An arginine projects from a loop near the N-terminus of the target, Immunity protein 50 from Actinomycetes, beside a stretch of helix and a strand bearing tryptophan and leucine. The binder is a nanobody, numbered sequentially along its chain rather than by an antibody scheme. All structures and binding effects described here come from prediction, and none from measurement.

Target sequence (possibly a single domain): MSEQGWRELTPETIPALLSVVECGDGCIRELTLRSTYGPDAAQSASVVIDVQHASEPGWVQLTIELRGLVHRKIVDIDTFSWVMLDQPQVVRDEAGLLHLDLDPTGEIRTPADMTQHSHVYLAARQLRWRLDPLPAS

Starting nanobody: QVQLVESGGGLVQSGDSLRLSCTASGRSSSIIPMGWYRQAPGKRRELVADIYSTGVTYYADSVKGRFTISRDNTKDTVYLQMNSLKPEDTAVYYCNALWFADAADYWGKGTQVTVSS

Folding the sequences together gives this model.
């Protein structure tokens, strides 16, 4: 159970993942921000998304874990939908920070564009992903 | 039934090479990444290398330049060529595959690699 394989999510690996999962029309089910205090203080996040198989019938849950969280922008207003319109994007900046846009419009965004235009944007030192079956009903 | 069958482990000397292989069987649905994890005594299992069905690869920093992963999609077989082996590469090596339809990781039983000085 706890031995599920976490895999690195980077600009180089995400296209391979997205060739088999379709996040368009997917629903962000959970977005969790976590802070710890004390000598090992750290910020992290996790996002759970119901996504479709790109080429097979069925739904799965994609979990993205963000470790070493540095930036977060979450704008939940009446007109914003937690249903994704397109595939998420990951961009690495010059400092090696990974920028994740969960509110993409199809065009590749810079981190500055994500900051300005995305409703769900997170940046962290490491991103990882895993898949899980949907919970039984 | 899903099976992952590993081979190629053994005892070798520092500087030697080994080639591991792993064949997946039991389901015809997409296998997204296949790869290798390793676990030394008293340590957590760590990702060594994986390869996606598209050919995209990932390597842990500790093995870059020495290890090469490759995949034969026609047989659902992954290979790990391990060159310039060091004593710190000593571990049980586990094959891993993610069957997309199940959203489940599957693991081999592991194969021991021991590198003596």
């Amino acid at each position: 159970m706890s031995e599920q394989g976490w895999r690195e999510l980077t600009p180089e690996t995400i296209p391979a993942l997205l060739s088999v999962v379709e996040c368009g029309d997917g629903c962000i089910r959970e977005l969790t921000l976590r802070s710890t205090y004390g000598p090992d203080a750290a910020q992290s996040a996790s996002v759970v998304i119901d996504v479709q198989h790109a080429s097979e019938p069925g739904w799965v849950q994609l979990t993205i874990e963000l470790r070493g969280l540095v930036h977060r922008k979450i704008v939940d207003i009446d007109t914003f939908s937690w249903v994704m319109l397109d595939q998420p994007q990951v961009v690495r900046d010059e400092a090696g920070l990974l920028h994740l846009d969960l509110d993409p419009t199809g065009e590749i965004r810079t981190p500055a564009d994500m900051t300005q235009h995305s409703h769900v944007y997170l940046a962290a030192r490491q991103l990882r992903w895993r898949l899980d079956p949907l919970p039984a009903s | 039934q899903v099976q992952l069958v590993e081979s190629g482990g053994g005892l070798v000397q520092s500087g030697d090479s080994l080639r591991l292989s792993c064949t997946a069987s039991g389901r015809s649905s997409s296998i997204i990444p296949m790869g290798w994890y390793r676990q030394a005594p008293g340590k957590r299992r760590e990702l060594v290398a994986d390869i996606y069905s598209t050919g995209v690869t990932y390597y842990a920093d500790s093995v870059k330049g020495r290890f090469t992963i490759s995949r034969d999609n026609t047989k659902d077989t992954v290979y790990l060529q391990m060159n310039s082996l060091k004593p710190e590469d000593t571990a049980v090596y586990y094959c891993n595959a993610l069957w997309f339809a199940d959203a489940a990781d599957y693991w081999g039983k592991g194969t021991q690699v021991t590198v003596s000085s």

At the outset, binder P33, N96, L98 and D105 surround that arginine, target R7. Binder Y52 spans the target's helix and W129, while F100 and A103 reach its L131. Each candidate is made from, and compared with, the parent, meaning the best design so far.

The first candidate is A104I, at a CDR3 alanine with no steady hold on the target. The swap is predicted to be advantageous, and this becomes the parent. I104 rests against target P133, and framework Y37 gains contact with target G5. The longer nonpolar side chain probably reaches a proline ring that alanine cannot.

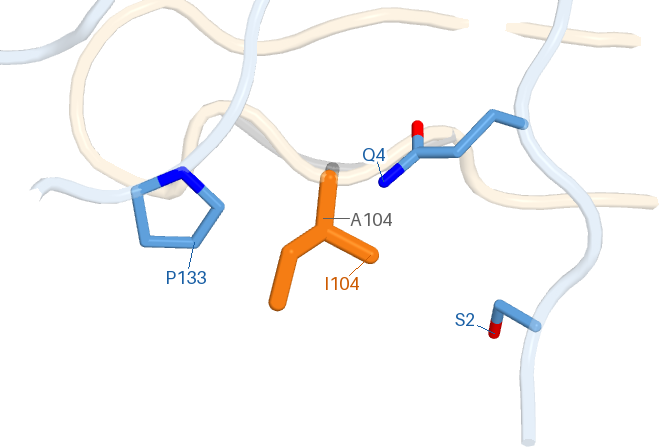
A104I near target Q4 and P133, with the old side chain in gray, the new one in orange and target residues in blue. Throughout, dashed lines are the polar contacts of just the one model drawn; only those that persist from model to model count as bonds in the text.

Next comes I32L, in CDR1, where isoleucine leans on target V20. The prediction is that it is damaging, so the parent stays. Leucine keeps V20 and adds target L17 and W129, but binder F100 loses target V21. Moving the side chain's branch may disturb neighboring packing in this parent, though the contacts give no clear explanation.

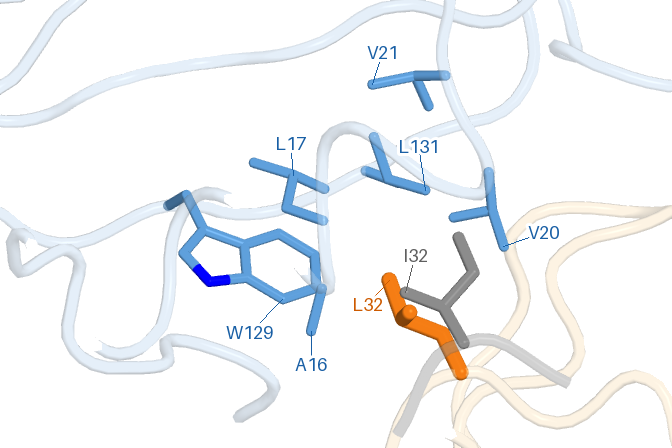
I32L beside target L17, V20 and W129.

A103S+D105R alters CDR3. A103 nestles among target V60, L131, D132 and P133; D105 touches target Q4, hydrogen-bonds to the G5 backbone and forms a salt bridge with R7. The pair is predicted to be severely damaging, and no reliable binding arrangement emerges. An arginine facing R7 could be repelled, and serine brings a hydroxyl into mostly nonpolar surroundings; either might be responsible.

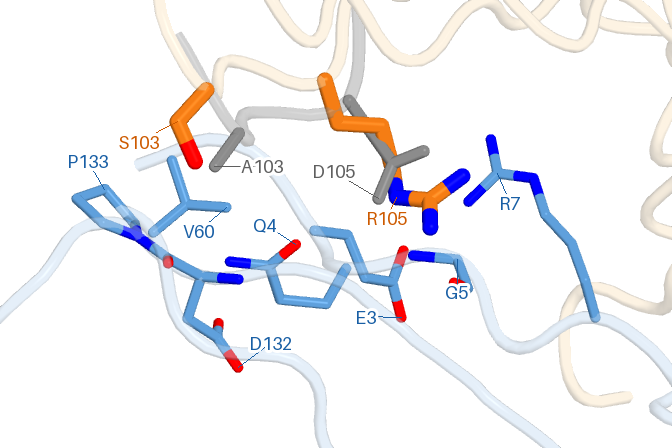
A103S+D105R laid onto the parent's pose, near target R7, V60 and P133.

S30T+Y52L+F100L touches every CDR. S30 hydrogen-bonds to target H53. Y52 lies across target T13, A16, L17 and W129, hydrogen-bonding to the last, and F100 meets target V21, Q52, H53, V60 and L131. This candidate is predicted to be very damaging, leaving its placement uncertain. Trading aromatic rings for leucines plausibly removes too much surface, along with the tyrosine hydroxyl, but the swaps cannot be judged separately.

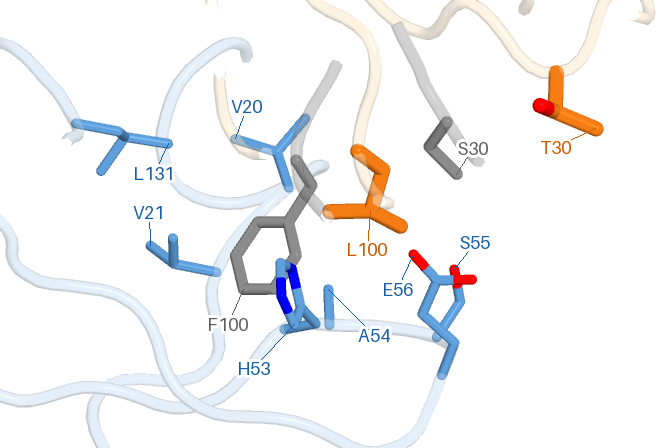
F100L and S30T near target V21, H53 and L131.

In S30R+L98D+D105Y, the outgoing residues are the serine bonded to target H53, a leucine lying against target R7, W129 and L131, and the aspartate paired with R7. A heavily damaging effect is predicted, with no dependable model of the complex. One suspect is D98, since burying a carboxylate against tryptophan and leucine is usually costly. The bulkier residues at 30 and 105 may contribute too.

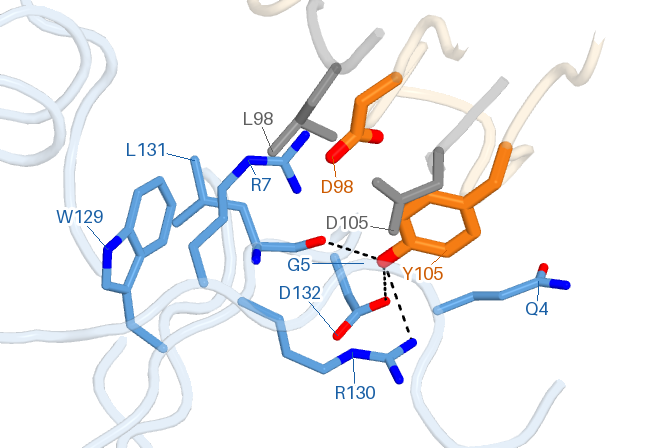
D105Y and L98D near target R7, W129 and L131.

Y52H+T54I+L98Y replaces the tyrosine bridging the target's helix and W129, a threonine touching target A16, and the leucine beside target R7, W129 and L131. Together they are predicted to be strongly damaging, and the nanobody cannot be placed with confidence. Histidine may be too short to do the tyrosine's job, and tyrosine too large for the leucine's space.

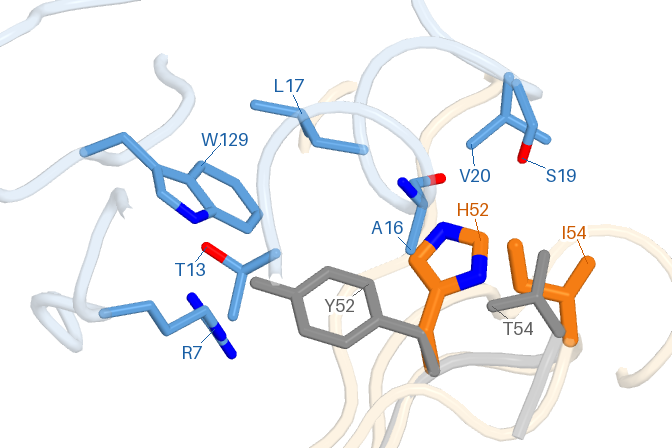
Y52H and T54I laid onto the parent's pose, near target T13, A16 and W129.

P33V+D105Q acts on the residues flanking target R7. P33 contacts R7 and W129, while D105 holds the salt bridge and meets target Q4 and G5. The combination is predicted to be advantageous, and both swaps pass into the new parent. V33 keeps R7, and Q105 sits against G5, still bonded to its backbone. Binder L98 lets go of R7, but Y37 now hydrogen-bonds to it, and L47 and D50 close against it. The arginine seems to settle toward the framework and CDR2, perhaps because position 105 no longer pulls on it.

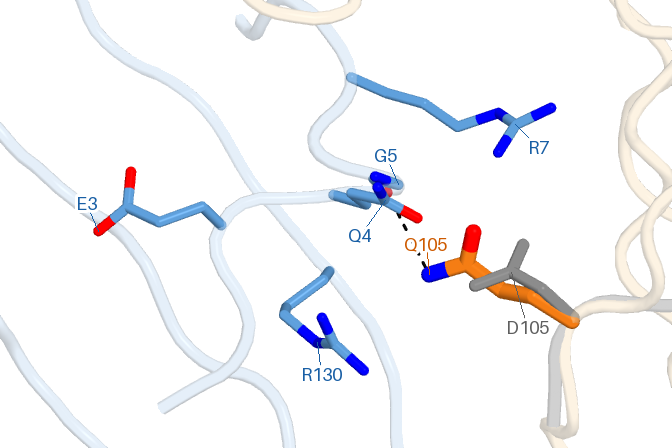
D105Q beside target Q4, G5 and R7.

Q105T shortens the glutamine that bonds to the backbone of target G5. It is predicted to be damaging and is dropped. Threonine makes no lasting contact, probably for lack of reach. Binder D50 also loses its packing with target R7, and Y52 loses target W129. New contacts with target E12, A16 and H53 apparently do not compensate.

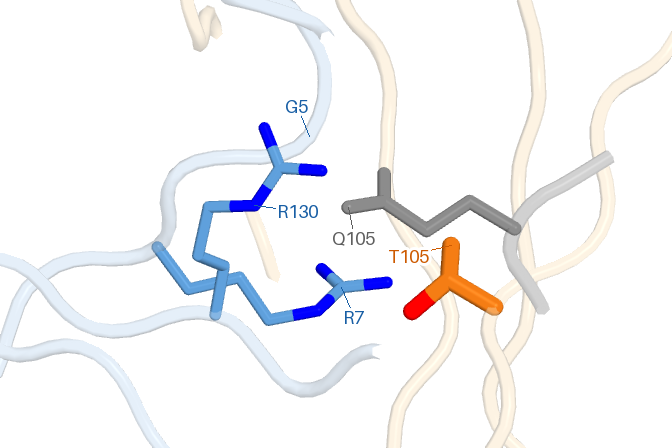
Q105T near target G5 and R7.

I32Y+Y58H+F100V changes I32, against target V20; Y58, against target E8; and F100, against target V20, H53 and E56. The set is predicted to be highly damaging. Y32 and H58 keep their partners, but V100 retains only a backbone hydrogen bond to H53. Binder D50 and T54 lose packing with target R7 and A16, respectively. Losing the phenyl ring is a plausible cause, though it is not tested alone.

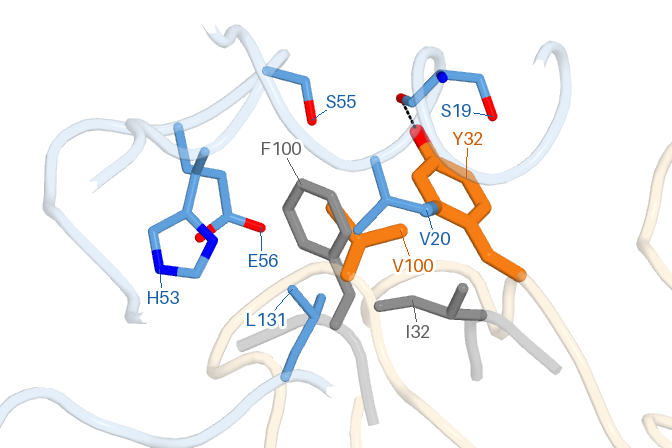
F100V and I32Y near target V20, H53 and E56.

S28T+I32L+W99S revisits the isoleucine on target V20, along with a serine and a tryptophan that have no steady target contact. This candidate is predicted to be advantageous and takes over as parent with all its swaps. L32 touches target A16 as well as V20, binder V56 gives up A16, and T28 and S99 stay clear of the target. Since I32L alone fared worse earlier, the gain may depend on the neighboring V33 or on indirect effects of the other swaps on loop shape.

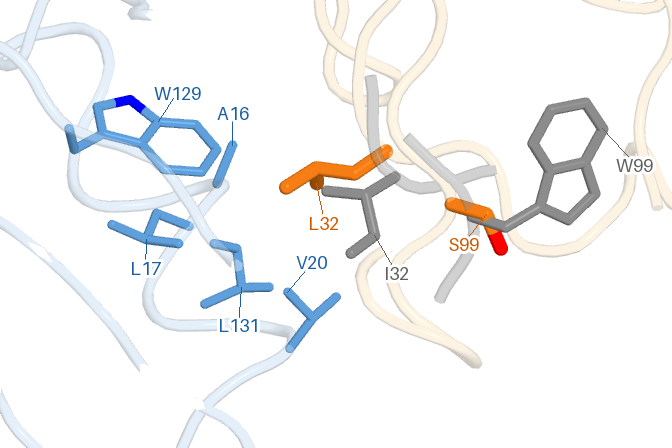
I32L and W99S near target A16, V20 and W129.

D50F+N96H+A101Q replaces an aspartate now salt-bridged to target R7, an asparagine hydrogen-bonded to it, and an alanine grazing target H53 and E56. The predicted effect is severely damaging, with no trustworthy docked arrangement. Rings at 50 and 96 would likely crowd the arginine while removing its charged partner, although A101Q cannot be cleared.

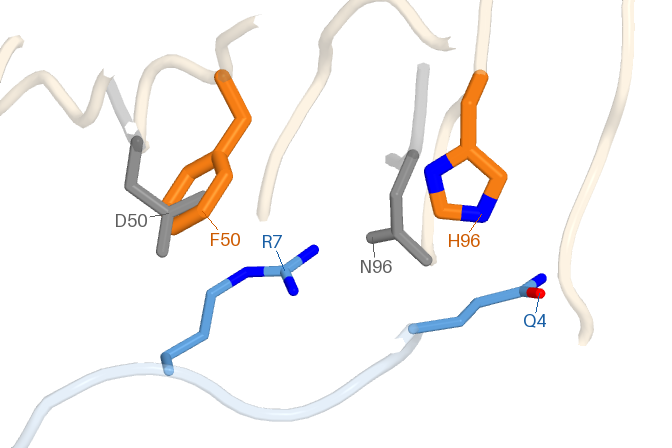
D50F and N96H near target Q4 and R7.

In L32R+M34L+Y52L, the old L32 covers target A16 and V20, M34 just brushes target R7, and Y52 joins target T13, A16 and W129. The result is predicted to be very damaging. The nanobody shifts: R32 keeps V20 and hydrogen-bonds to target S55, L34 has no steady contact, and L52 meets target P15 and A16 but not W129. Binder V33, T54 and V56 lose contacts too. A charge on the nonpolar helix face and the missing tyrosine could each unseat the binder.

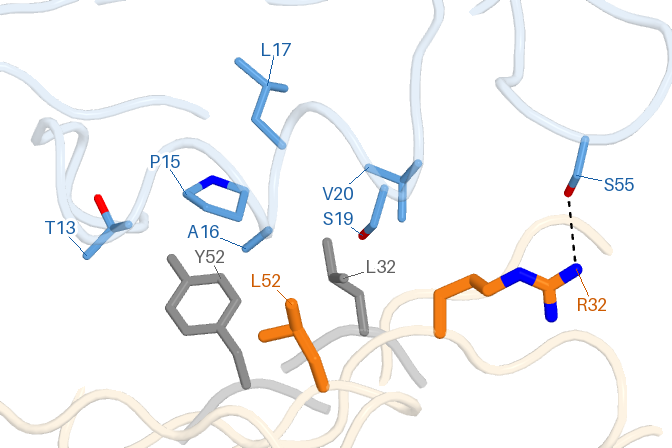
Y52L and L32R near target P15, A16, V20 and S55.

M34K puts a lysine in place of the methionine at the fringe of target R7. It is predicted to be tolerated, with essentially no change, and the parent is kept. Lysine likewise only skims R7. This position usually points into a nanobody's core, so the result says little about whether the fold would accept the charge.

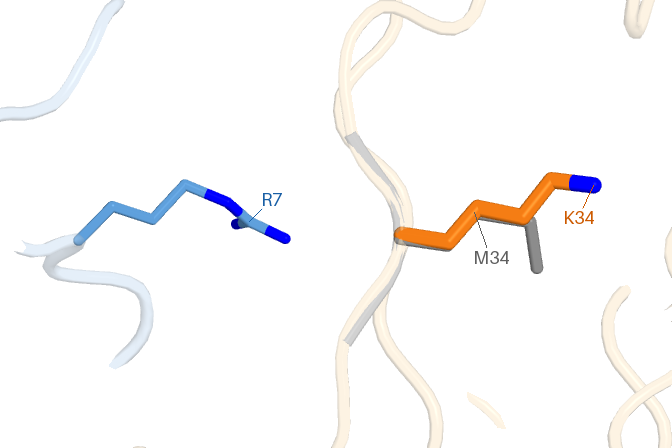
M34K near target R7.

Y52L+Q105Y exchanges the tyrosine bonded to target W129 and the glutamine bonded to target G5. Prediction marks the pair as strongly damaging, and the binding position becomes uncertain. Hydrogen bonds in separate parts of the site are probably lost together. Y52L keeps appearing in poor candidates, but always in company.

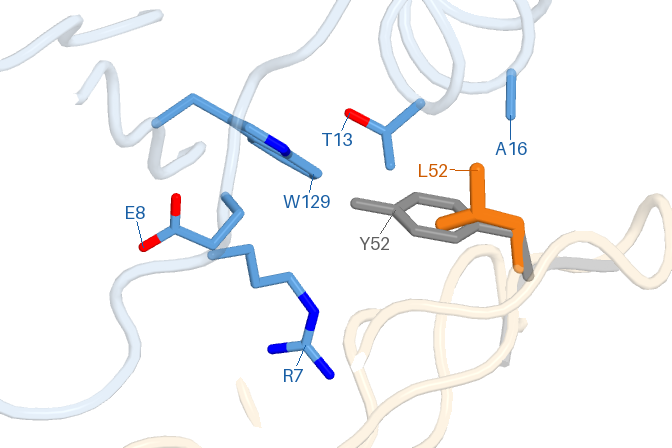
Y52L laid onto the parent's pose, near target T13, A16 and W129.

Q105D returns the starting aspartate to the position where glutamine lies against target G5. The reversal is predicted to be damaging. D105 keeps the backbone bond and restores its salt bridge with target R7, and binder L98 regains R7. However, binder D50 loses its packing with R7, R44 its salt bridge with target E3, and R45 its contact with target Q4. Aspartate may draw the arginine away from a better seat. This single swap suggests that glutamine contributed to the earlier gain from P33V+D105Q.

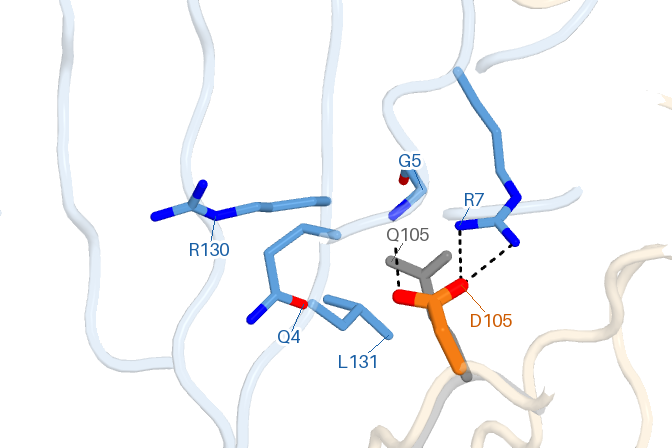
Q105D beside target Q4, G5 and R7.

L32W+N96G enlarges the leucine on target A16 and V20 and removes the side chain that hydrogen-bonds to target R7. It is predicted to be heavily damaging. W32 reaches target V20, W129 and L131, G96 makes no steady contact, and the binder moves. Binder V33 loses R7, and Y37 loses target G5 and its bond to the W6 backbone. The indole may wedge the partners apart just as their hold on R7 weakens.

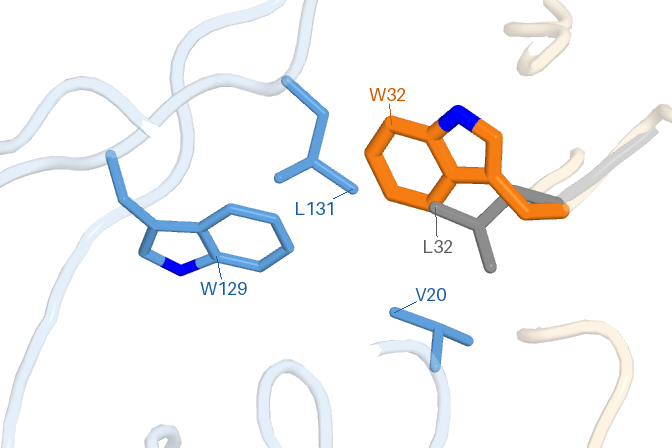
L32W near target V20, W129 and L131, with the old binder laid onto the new pose.

The best design overall carries S28T+I32L+P33V+W99S+A104I+D105Q. It is predicted to be far better than the start, with a confidently modelled interface.

Final nanobody: QVQLVESGGGLVQSGDSLRLSCTASGRTSSILVMGWYRQAPGKRRELVADIYSTGVTYYADSVKGRFTISRDNTKDTVYLQMNSLKPEDTAVYYCNALSFADAIQYWGKGTQVTVSS

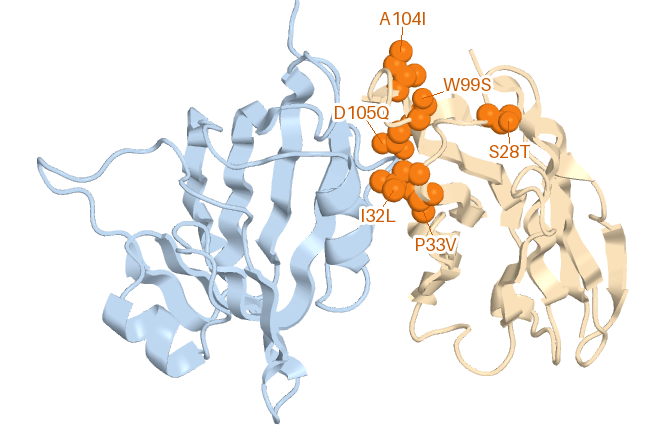
The whole final complex, with the target in pale blue, the binder in pale orange and side chains that differ from the start as orange spheres.

The predictions favor a binder that encloses target R7, with an acid at 50, hydrogen-bonding Y37 and N96, and nonpolar V33 and L47. At 105, a long, neutral glutamine that reaches the target's G5 backbone does better than threonine or aspartate. Framework R44, R45 and W107 extend the hold along target E3 to G5.

On the target's helix and strands, the predictions favor nonpolar cover: a medium aliphatic residue at binder position 32 and F100 against V20, L98 against W129 and L131, and a small A103 beside V60. Binder Y52 supplies both a ring and a hydrogen bond to target W129. Isoleucine is preferred to alanine at 104, although its contact with target P133 is not steady in the final model.

The things to avoid, inferred mostly from combined swaps, are bulk or positive charge crowding target R7, charges on the nonpolar patch, large rings at binder position 32, and smaller replacements for binder Y52 and F100. An added contact, even a salt bridge, is not favored when it costs the interactions around it.